# Recognition of a DUF2867 protein by a nanobody

A glutamate projected from a helix on the target, one turn from a phenylalanine, presenting a negative charge right beside a hydrophobic patch. It belonged to a DUF2867 domain-containing protein from Streptomycetaceae, against which a script edited a nanobody. Nothing was assayed: every structure and effect on binding was a model's prediction.

Target sequence: MVKQEQWDVEMSHSRTIQAPPALVWRSLFEVRGTDLPVAGAFLQIRDFPGRLAGRVPAAPRSRTLFERAEDSAFGILSKDEDRLVEMARIARFWEPVPTNGPVVADRAEFDAFRGPGFAKTLISFELTPLGVGTRVVTTTRVATTDSTARRRFLVYWYLIGRFAGVLRTAMLAAMERRALALASGAA

Starting nanobody: QVQLQESGGGLVQAGGSLRLSCAASGRTNSIYRVGWFRQAPGKEREFVAAINMFTGITNYADSVKGRFTISRDNAKNTVYLQMNSLKPEDTAVYYCAANLFRDRSGDYGYWGQGTQVTVSS

Structure prediction before any mutation:
Amino acid sequence: MVKQEQWDVEMSHSRTIQAPPALVWRSLFEVRGTDLPVAGAFLQIRDFPGRLAGRVPAAPRSRTLFERAEDSAFGILSKDEDRLVEMARIARFWEPVPTNGPVVADRAEFDAFRGPGFAKTLISFELTPLGVGTRVVTTTRVATTDSTARRRFLVYWYLIGRFAGVLRTAMLAAMERRALALASGAA
Amino acid sequence: QVQLQESGGGLVQAGGSLRLSCAASGRTNSIYRVGWFRQAPGKEREFVAAINMFTGITNYADSVKGRFTISRDNAKNTVYLQMNSLKPEDTAVYYCAANLFRDRSGDYGYWGQGTQVTVSS
Repeated sequence: MVKQEQWDVEMSHSRTIQAPPALVWRSLFEVRGTDLPVAGAFLQIRDFPGRLAGRVPAAPRSRTLFERAEDSAFGILSKDEDRLVEMARIARFWEPVPTNGPVVADRAEFDAFRGPGFAKTLISFELTPLGVGTRVVTTTRVATTDSTARRRFLVYWYLIGRFAGVLRTAMLAAMERRALALASGAA
Repeated sequence: QVQLQESGGGLVQAGGSLRLSCAASGRTNSIYRVGWFRQAPGKEREFVAAINMFTGITNYADSVKGRFTISRDNAKNTVYLQMNSLKPEDTAVYYCAANLFRDRSGDYGYWGQGTQVTVSS
């Protein structure tokens, strides 16, 4: 018996990149914060309270965005090379230095988590071959574990949701630049 | 938690071939890099080969380039080391090691028990 998940937030962005899926897939794991000058500044602002408190690593410039997700308690739920990756983070995102829930290993652990006062975020990147190129769709889905968490998360999302969209769009553009560089042999 | 189990070691004549396997179980989606290391008696453990489980990118120690090939089978959660043109100098205990996506900035945190490879002249 399968229960459908109800999401408090669901947001998607897409881009068609003129490179084969394998190169687009590789680029996903190689994009760095320095590849996103405007959105990278937002990441620095968001991380600043944690850096002052000594809870966020000091070297974000040298890290890829995927490495930064690792530092932020994301778990990899599934990975199908050249096609799909799903990542999840359970946290109180509305806090200046977010409190993390457990790192989840698969979808079953993600679905089962019911600890009070958390948001459960699922981020996916899906690659579909499209002629000689690749369509990339990234989807962010958030569920919350109780009504208080829902209210707090929706206020947080109302305040920062536009920046999250800019970040996703900038990430897709950086993936494109990286993938095209790989295709031309310039990387 | 991740567990690694090596297999495929044994005795082989110089010039021969052998394939080592490293089977992973547990939280395998989180495995970021798998490497092979070896340790001969009286020597320090040395790097042999590694594969990035997210991108497939491989690298090799200079001493094995052209002779050894690391590969993976994601459906079986298994990494292979194909060792060709074996030399007596390749005699060692071979270890499979992994780190997780969360811990990739550090050393390999998970190790198998090792498998003996002996190359006779």

Numbering ran sequentially along each chain, not by an antibody scheme. In the starting design, F101 of CDR3 lay against that glutamate, target E70, and against target F66 and I76. F54 of CDR2 met target F29, F66, I76 and K79, while R27 of CDR1 paired with target E109. Each mutant was built on the best design so far, called the current lead.

## T55S, F101L and S105K

After T55S, F101L and S105K, the binder showed a predicted loss in affinity relative to the start, which remained the lead. T55 had rested on target F29, and S105 had no stable partner. The mutant could not be placed reliably. Leucine may have covered target F66 and I76 less well than a ring did, but no edit was isolated.

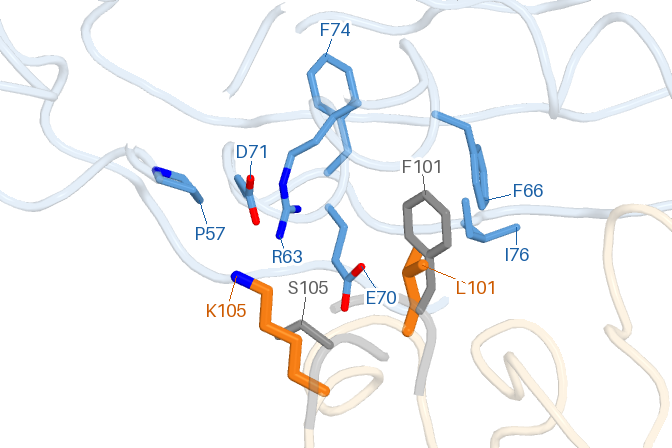
F101L and S105K near target R63, F66, E70 and I76, with old side chains gray, new ones orange and target residues blue. Here and below, any dashes link polar atoms that lie close in one sampled model; the discussion ignores those that don't recur across predictions.

## Y32K, G56F, I57D and F101W

Y32K, G56F, I57D and F101W were flagged for a large predicted gain in affinity, and this mutant became the current lead. Neither Y32 nor G56 had held a steady contact, whereas K32 formed a salt bridge with target E70 and F56 lay against target E81. D57 replaced packing on target R26 with a salt bridge, although it sat near the like charge of target E30.

W101 kept the phenylalanine's partners, reached target A69 and M87, and hydrogen-bonded to the backbone of target F74, as an indole can and a phenyl ring cannot. Added charge pairing and aromatic surface were both plausible causes.

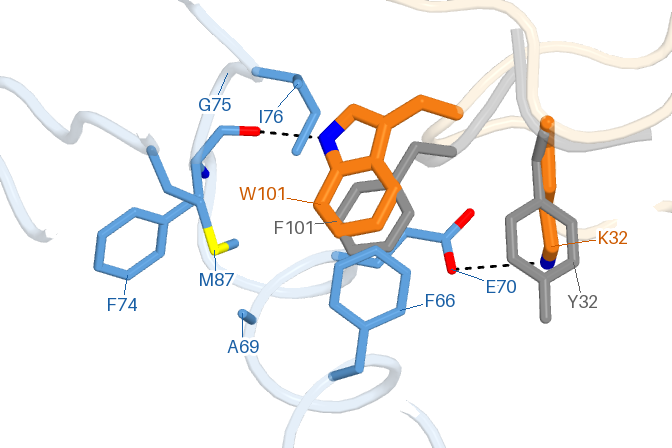
F101W and Y32K with target F66, A69, E70, F74, I76 and M87.

## M53L, F54Y, F56Y and R102Y

Calculations indicated that M53L, F54Y, F56Y and R102Y disfavored complex formation, so the lead stood. Y56 gained hydrogen bonds to target W25 and E81, but L53 and Y54 lost their backbone bonds to target K79 and W25, respectively. Y102 gave up arginine's hydrogen bonds with target E70 and touched only target V103. The new bonds apparently did not repay those surrendered.

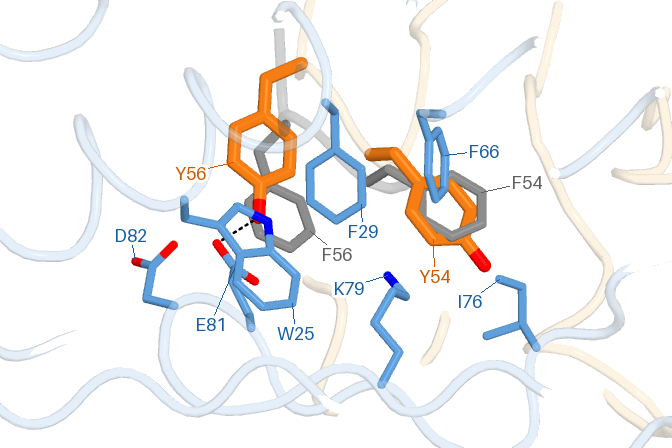
F54Y and F56Y with target W25, F29, K79 and E81.

## R27P, F54W, D57E and R104E

The modelled interaction of the R27P, F54W, D57E and R104E mutant lost much strength against the current lead, and the edits were dropped. No dependable structure emerged. Proline removed the charge that paired with target E109, and E104 put an acid where arginine had paired with target D71. Tryptophan may also have crowded the space F54 occupied.

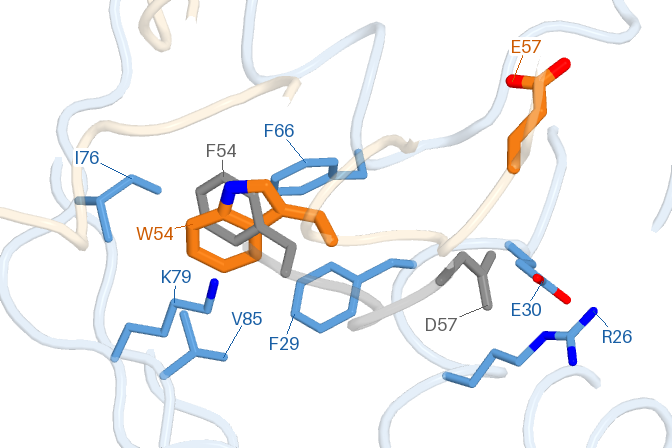
F54W and D57E with target R26, F29, E30 and I76.

## K32Y, D57Y, W101F and D103R

With K32Y, D57Y, W101F and D103R, the binder was expected to bind far less avidly, and the lead was kept. The mutant's position on the target was uncertain. Its edits removed the charges facing target E70 and R26, along with the indole that bonded to target F74. D103 had only grazed target E70, so the lost interactions seemed likelier causes.

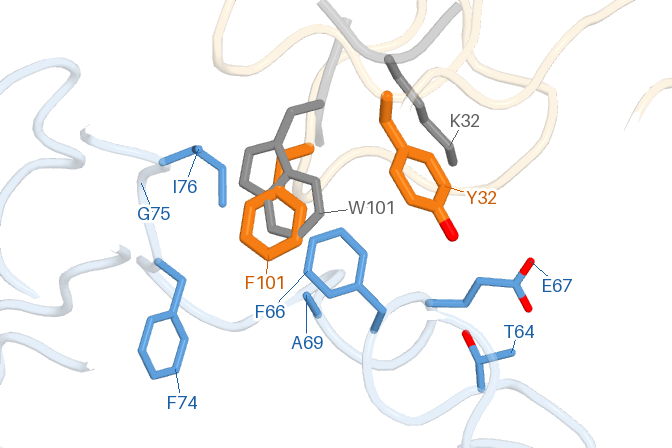
W101F and K32Y with target F66, E67, F74 and I76.

## R27S, F54W and R104K

R27S, F54W and R104K amounted to a large predicted downgrade to binding and were discarded. The model settled on no clear arrangement. Lysine preserved the charge that had faced target D71, so suspicion fell on the lost pairing of R27 with target E109, the extra bulk at binder position 54, or both.

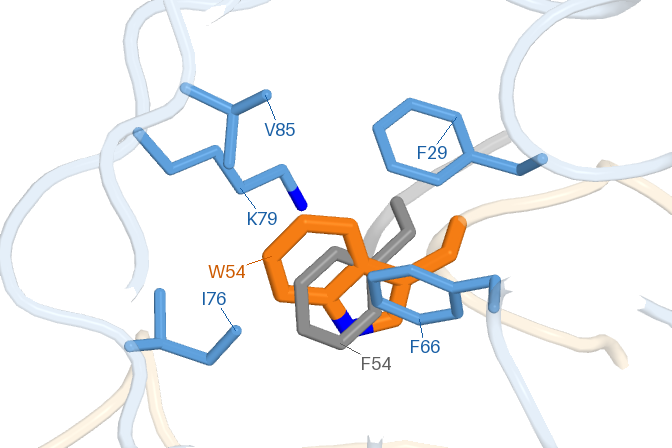
F54W with target F29, F66, I76 and K79.

## F56Y, L100Y and W101K

After F56Y, L100Y and W101K, computed affinity fell far below that of the current lead, which was retained. No trustworthy complex was obtained. Y56 had been accommodated in an earlier mutant, and L100 had merely brushed target E70. Lysine at binder position 101 was the likeliest liability, since it offered a flexible, charged chain to target F66, I76 and M87, though the bulk of Y100 could have contributed.

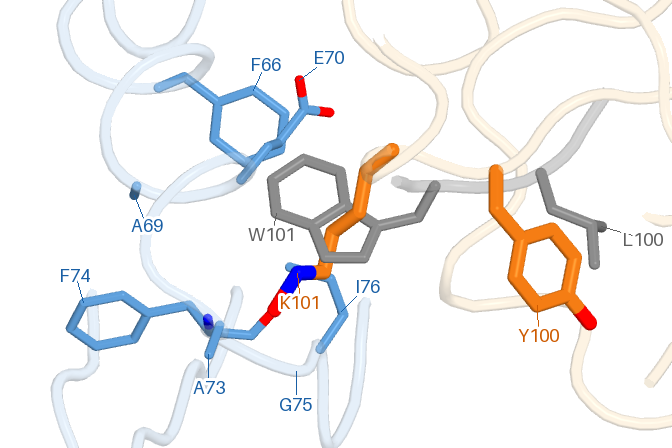
W101K and L100Y with target F66, E70, F74 and I76.

## R27F, N29Y, M53D and W101F

R27F, N29Y, M53D and W101F were flagged for a large predicted loss of affinity and were not kept. The new contacts could not be read with confidence. In the lead, R27 had paired with target E109, N29 had bonded to the backbone of target L77, and the M53 backbone had bonded to target K79. Aromatic rings in CDR1 may have disrupted this polar attachment beside the target's strand.

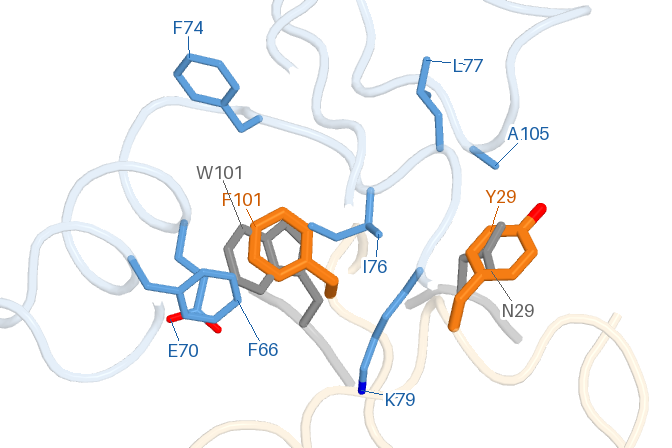
W101F and N29Y with target F66, E70, I76 and L77.

## F56G, D57Y and W101F

By calculation, F56G, D57Y and W101F made complex formation less favorable, leaving the lead unchanged. G56 lost the contact with target E81, and Y57 exchanged the salt bridge to target R26 for packing and a hydrogen bond. F101 still covered the hydrophobic patch but made no hydrogen bond to target F74, and neighboring binder R102 let go of target E70. Any of these changes could have contributed.

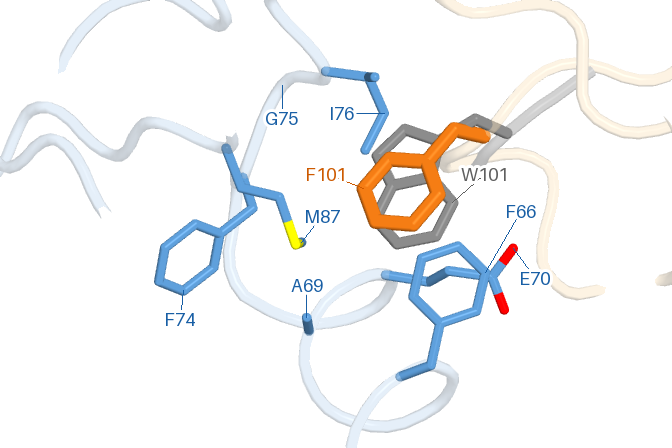
W101F with target F66, A69, E70, F74 and I76.

## T55I, F56G, D57I and R102S

The predicted interaction of the T55I, F56G, D57I and R102S mutant lost strength against the current lead, and it was set aside. I55 added target R26 to its contact with target F29, while I57 lay on that arginine without a salt bridge. G56 scarcely reached target E81, and S102 lost arginine's hold on target E70, A73 and V103. Extra aliphatic packing seemed insufficient compensation.

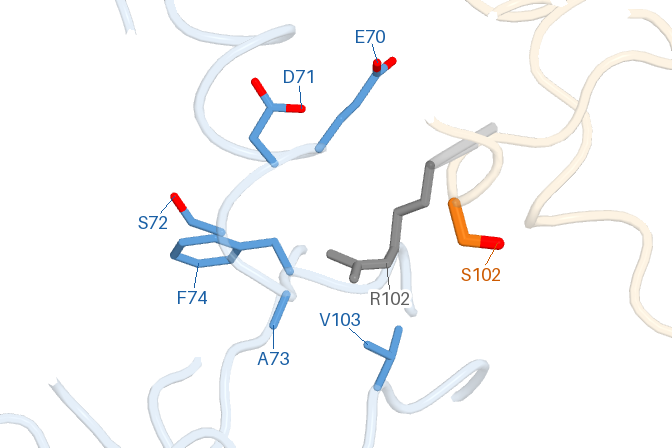
R102S with target E70, A73 and V103.

## F56G, D57P and W101F

With F56G, D57P and W101F, the binder was predicted to bind less avidly, and the lead stayed. Neither G56 nor P57 engaged the target steadily. Binder K32 gained packing on target E70, but R102 lost its hold there, and F101 lacked the bond to target F74. Every mutant carrying F56G had fared worse, which suggested, without isolating it, a role for that ring.

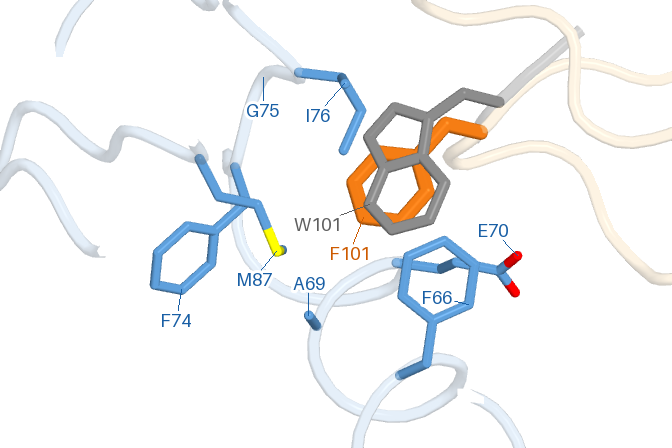
W101F beside target F66, E70, F74, I76 and M87.

## D57S, W101F, D103R and R104S

D57S, W101F, D103R and R104S were best regarded as neutral for predicted binding, and the lead was not replaced. The salt bridges to target R26 and D71 disappeared, as did the bond to target F74, while R103 barely reached target E70. The contacts did not explain this tolerance.

D57, W101 and R104 were evidently dispensable in this combination. That pointed toward the retained K32 and F56 as sources of the earlier gain, and toward K32Y as a cause of the severe loss in the mutant that carried it.

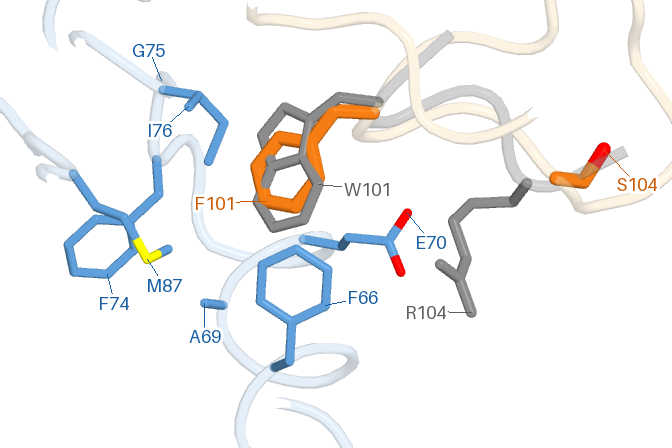
W101F and R104S with target F66, E70, F74 and I76.

## F54D, F56Q and L100N

After F54D, F56Q and L100N, the binder showed a large computed loss in affinity, and the edits were rejected. No convincing binding geometry was found. Each edit made a hydrophobic side chain polar. F54D was probably the costliest, because burying a carboxylate against target F29, F66 and I76 would strip its water and offer little in return.

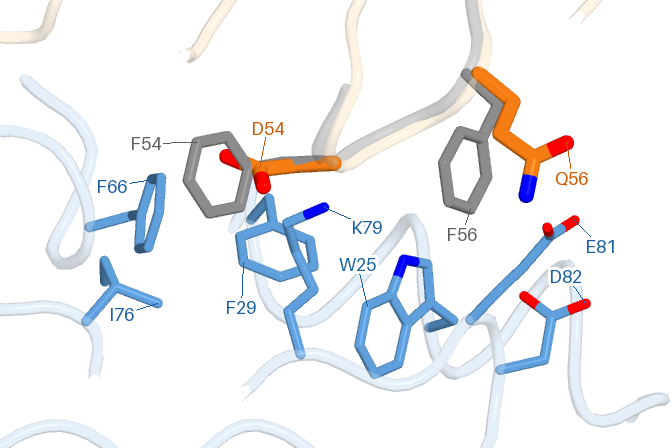
F54D and F56Q, overlaid on the lead's pose, with target W25, F29, I76 and E81.

## N29H, T55G and G109A

N29H, T55G and G109A were flagged for a predicted affinity gain, and this mutant became the current lead. H29 kept asparagine's contacts with target I76 and L77, added hydrogen bonds to the backbones of target I76 and A105, and lay against target S78. A compact ring that both packs and hydrogen-bonds plausibly suited this exposed backbone.

G55 nearly lost touch with target F29, and A109 remained uninvolved. Elsewhere, R27 gained a salt bridge to target D106, K32 packed against target E70, and F56 shifted from target E81 to R26. F54 lost its contacts with target W25 and F66. Amid such rearrangement, histidine could not take sole credit.

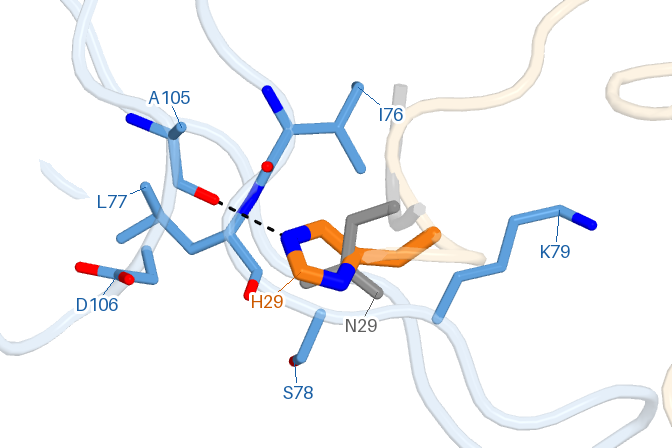
N29H with target I76, L77, S78 and A105.

## R27P, M53P and F56L

Calculations indicated that R27P, M53P and F56L strongly disfavored complex formation, so the new lead stood. The mutant had no well-defined placement. P27 could not pair with target D106 and E109, and L56 removed the ring that had lain on target R26. Proline, rigid and lacking an amide hydrogen, may also have upset the backbone bond between binder position 53 and target K79.

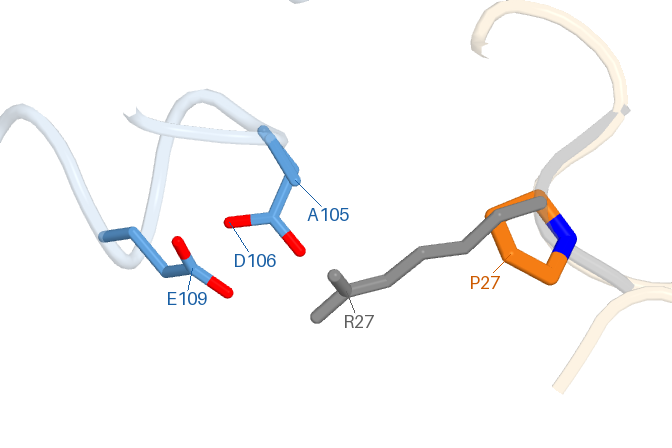
R27P, overlaid on the lead's pose, with target A105, D106 and E109.

## R27S, F54M, G55D and R102Y

The modelled interaction of the R27S, F54M, G55D and R102Y mutant was far weaker than the current lead's, and the edits were abandoned. Without a reliable structure, only the former contacts offered clues. The edits removed arginines serving target D106, E109 and E70, as well as the ring against target F29 and I76, probably loosening all three loops at once.

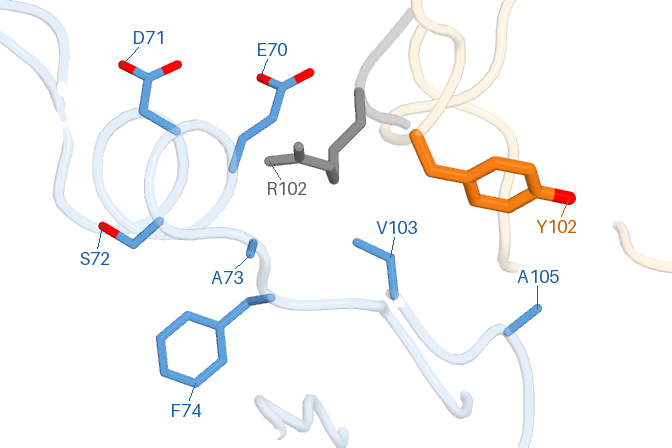
R102Y, overlaid on the lead's pose, with target E70, A73 and V103.

## The resulting design and the target's preferences

The best design carried N29H, Y32K, T55G, G56F, I57D, F101W and G109A. Its predicted binding was far better than the start's, with moderate confidence in the modelled interface.

Final nanobody: QVQLQESGGGLVQAGGSLRLSCAASGRTHSIKRVGWFRQAPGKEREFVAAINMFGFDTNYADSVKGRFTISRDNAKNTVYLQMNSLKPEDTAVYYCAANLWRDRSGDYAYWGQGTQVTVSS

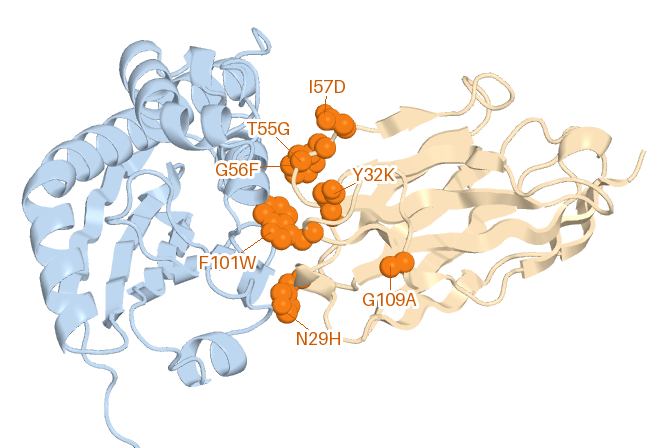
The final complex, with the target pale blue, the binder pale orange and side chains that differ from the start as orange spheres.

The predictions favored aromatic side chains over the target's hydrophobic patch: phenylalanine at binder position 54 against target F29 and I76, and tryptophan at 101 against target F66 and I76, where phenylalanine sufficed in one combination. Around these, they favored basic residues facing the target's acids, with K32 and R102 at target E70 and R27 at target D106 and E109. Histidine at binder position 29 and phenylalanine at 56 extended the interface, and the M53 backbone held target K79. Binder positions 57 and 104 appeared more permissive.

The predictions disfavored replacing R27 or R102, putting charged or aliphatic residues at binder positions 54 or 101, enlarging F54, and removing the ring at 56. Because the edits always came in groups, each preference remained an inference.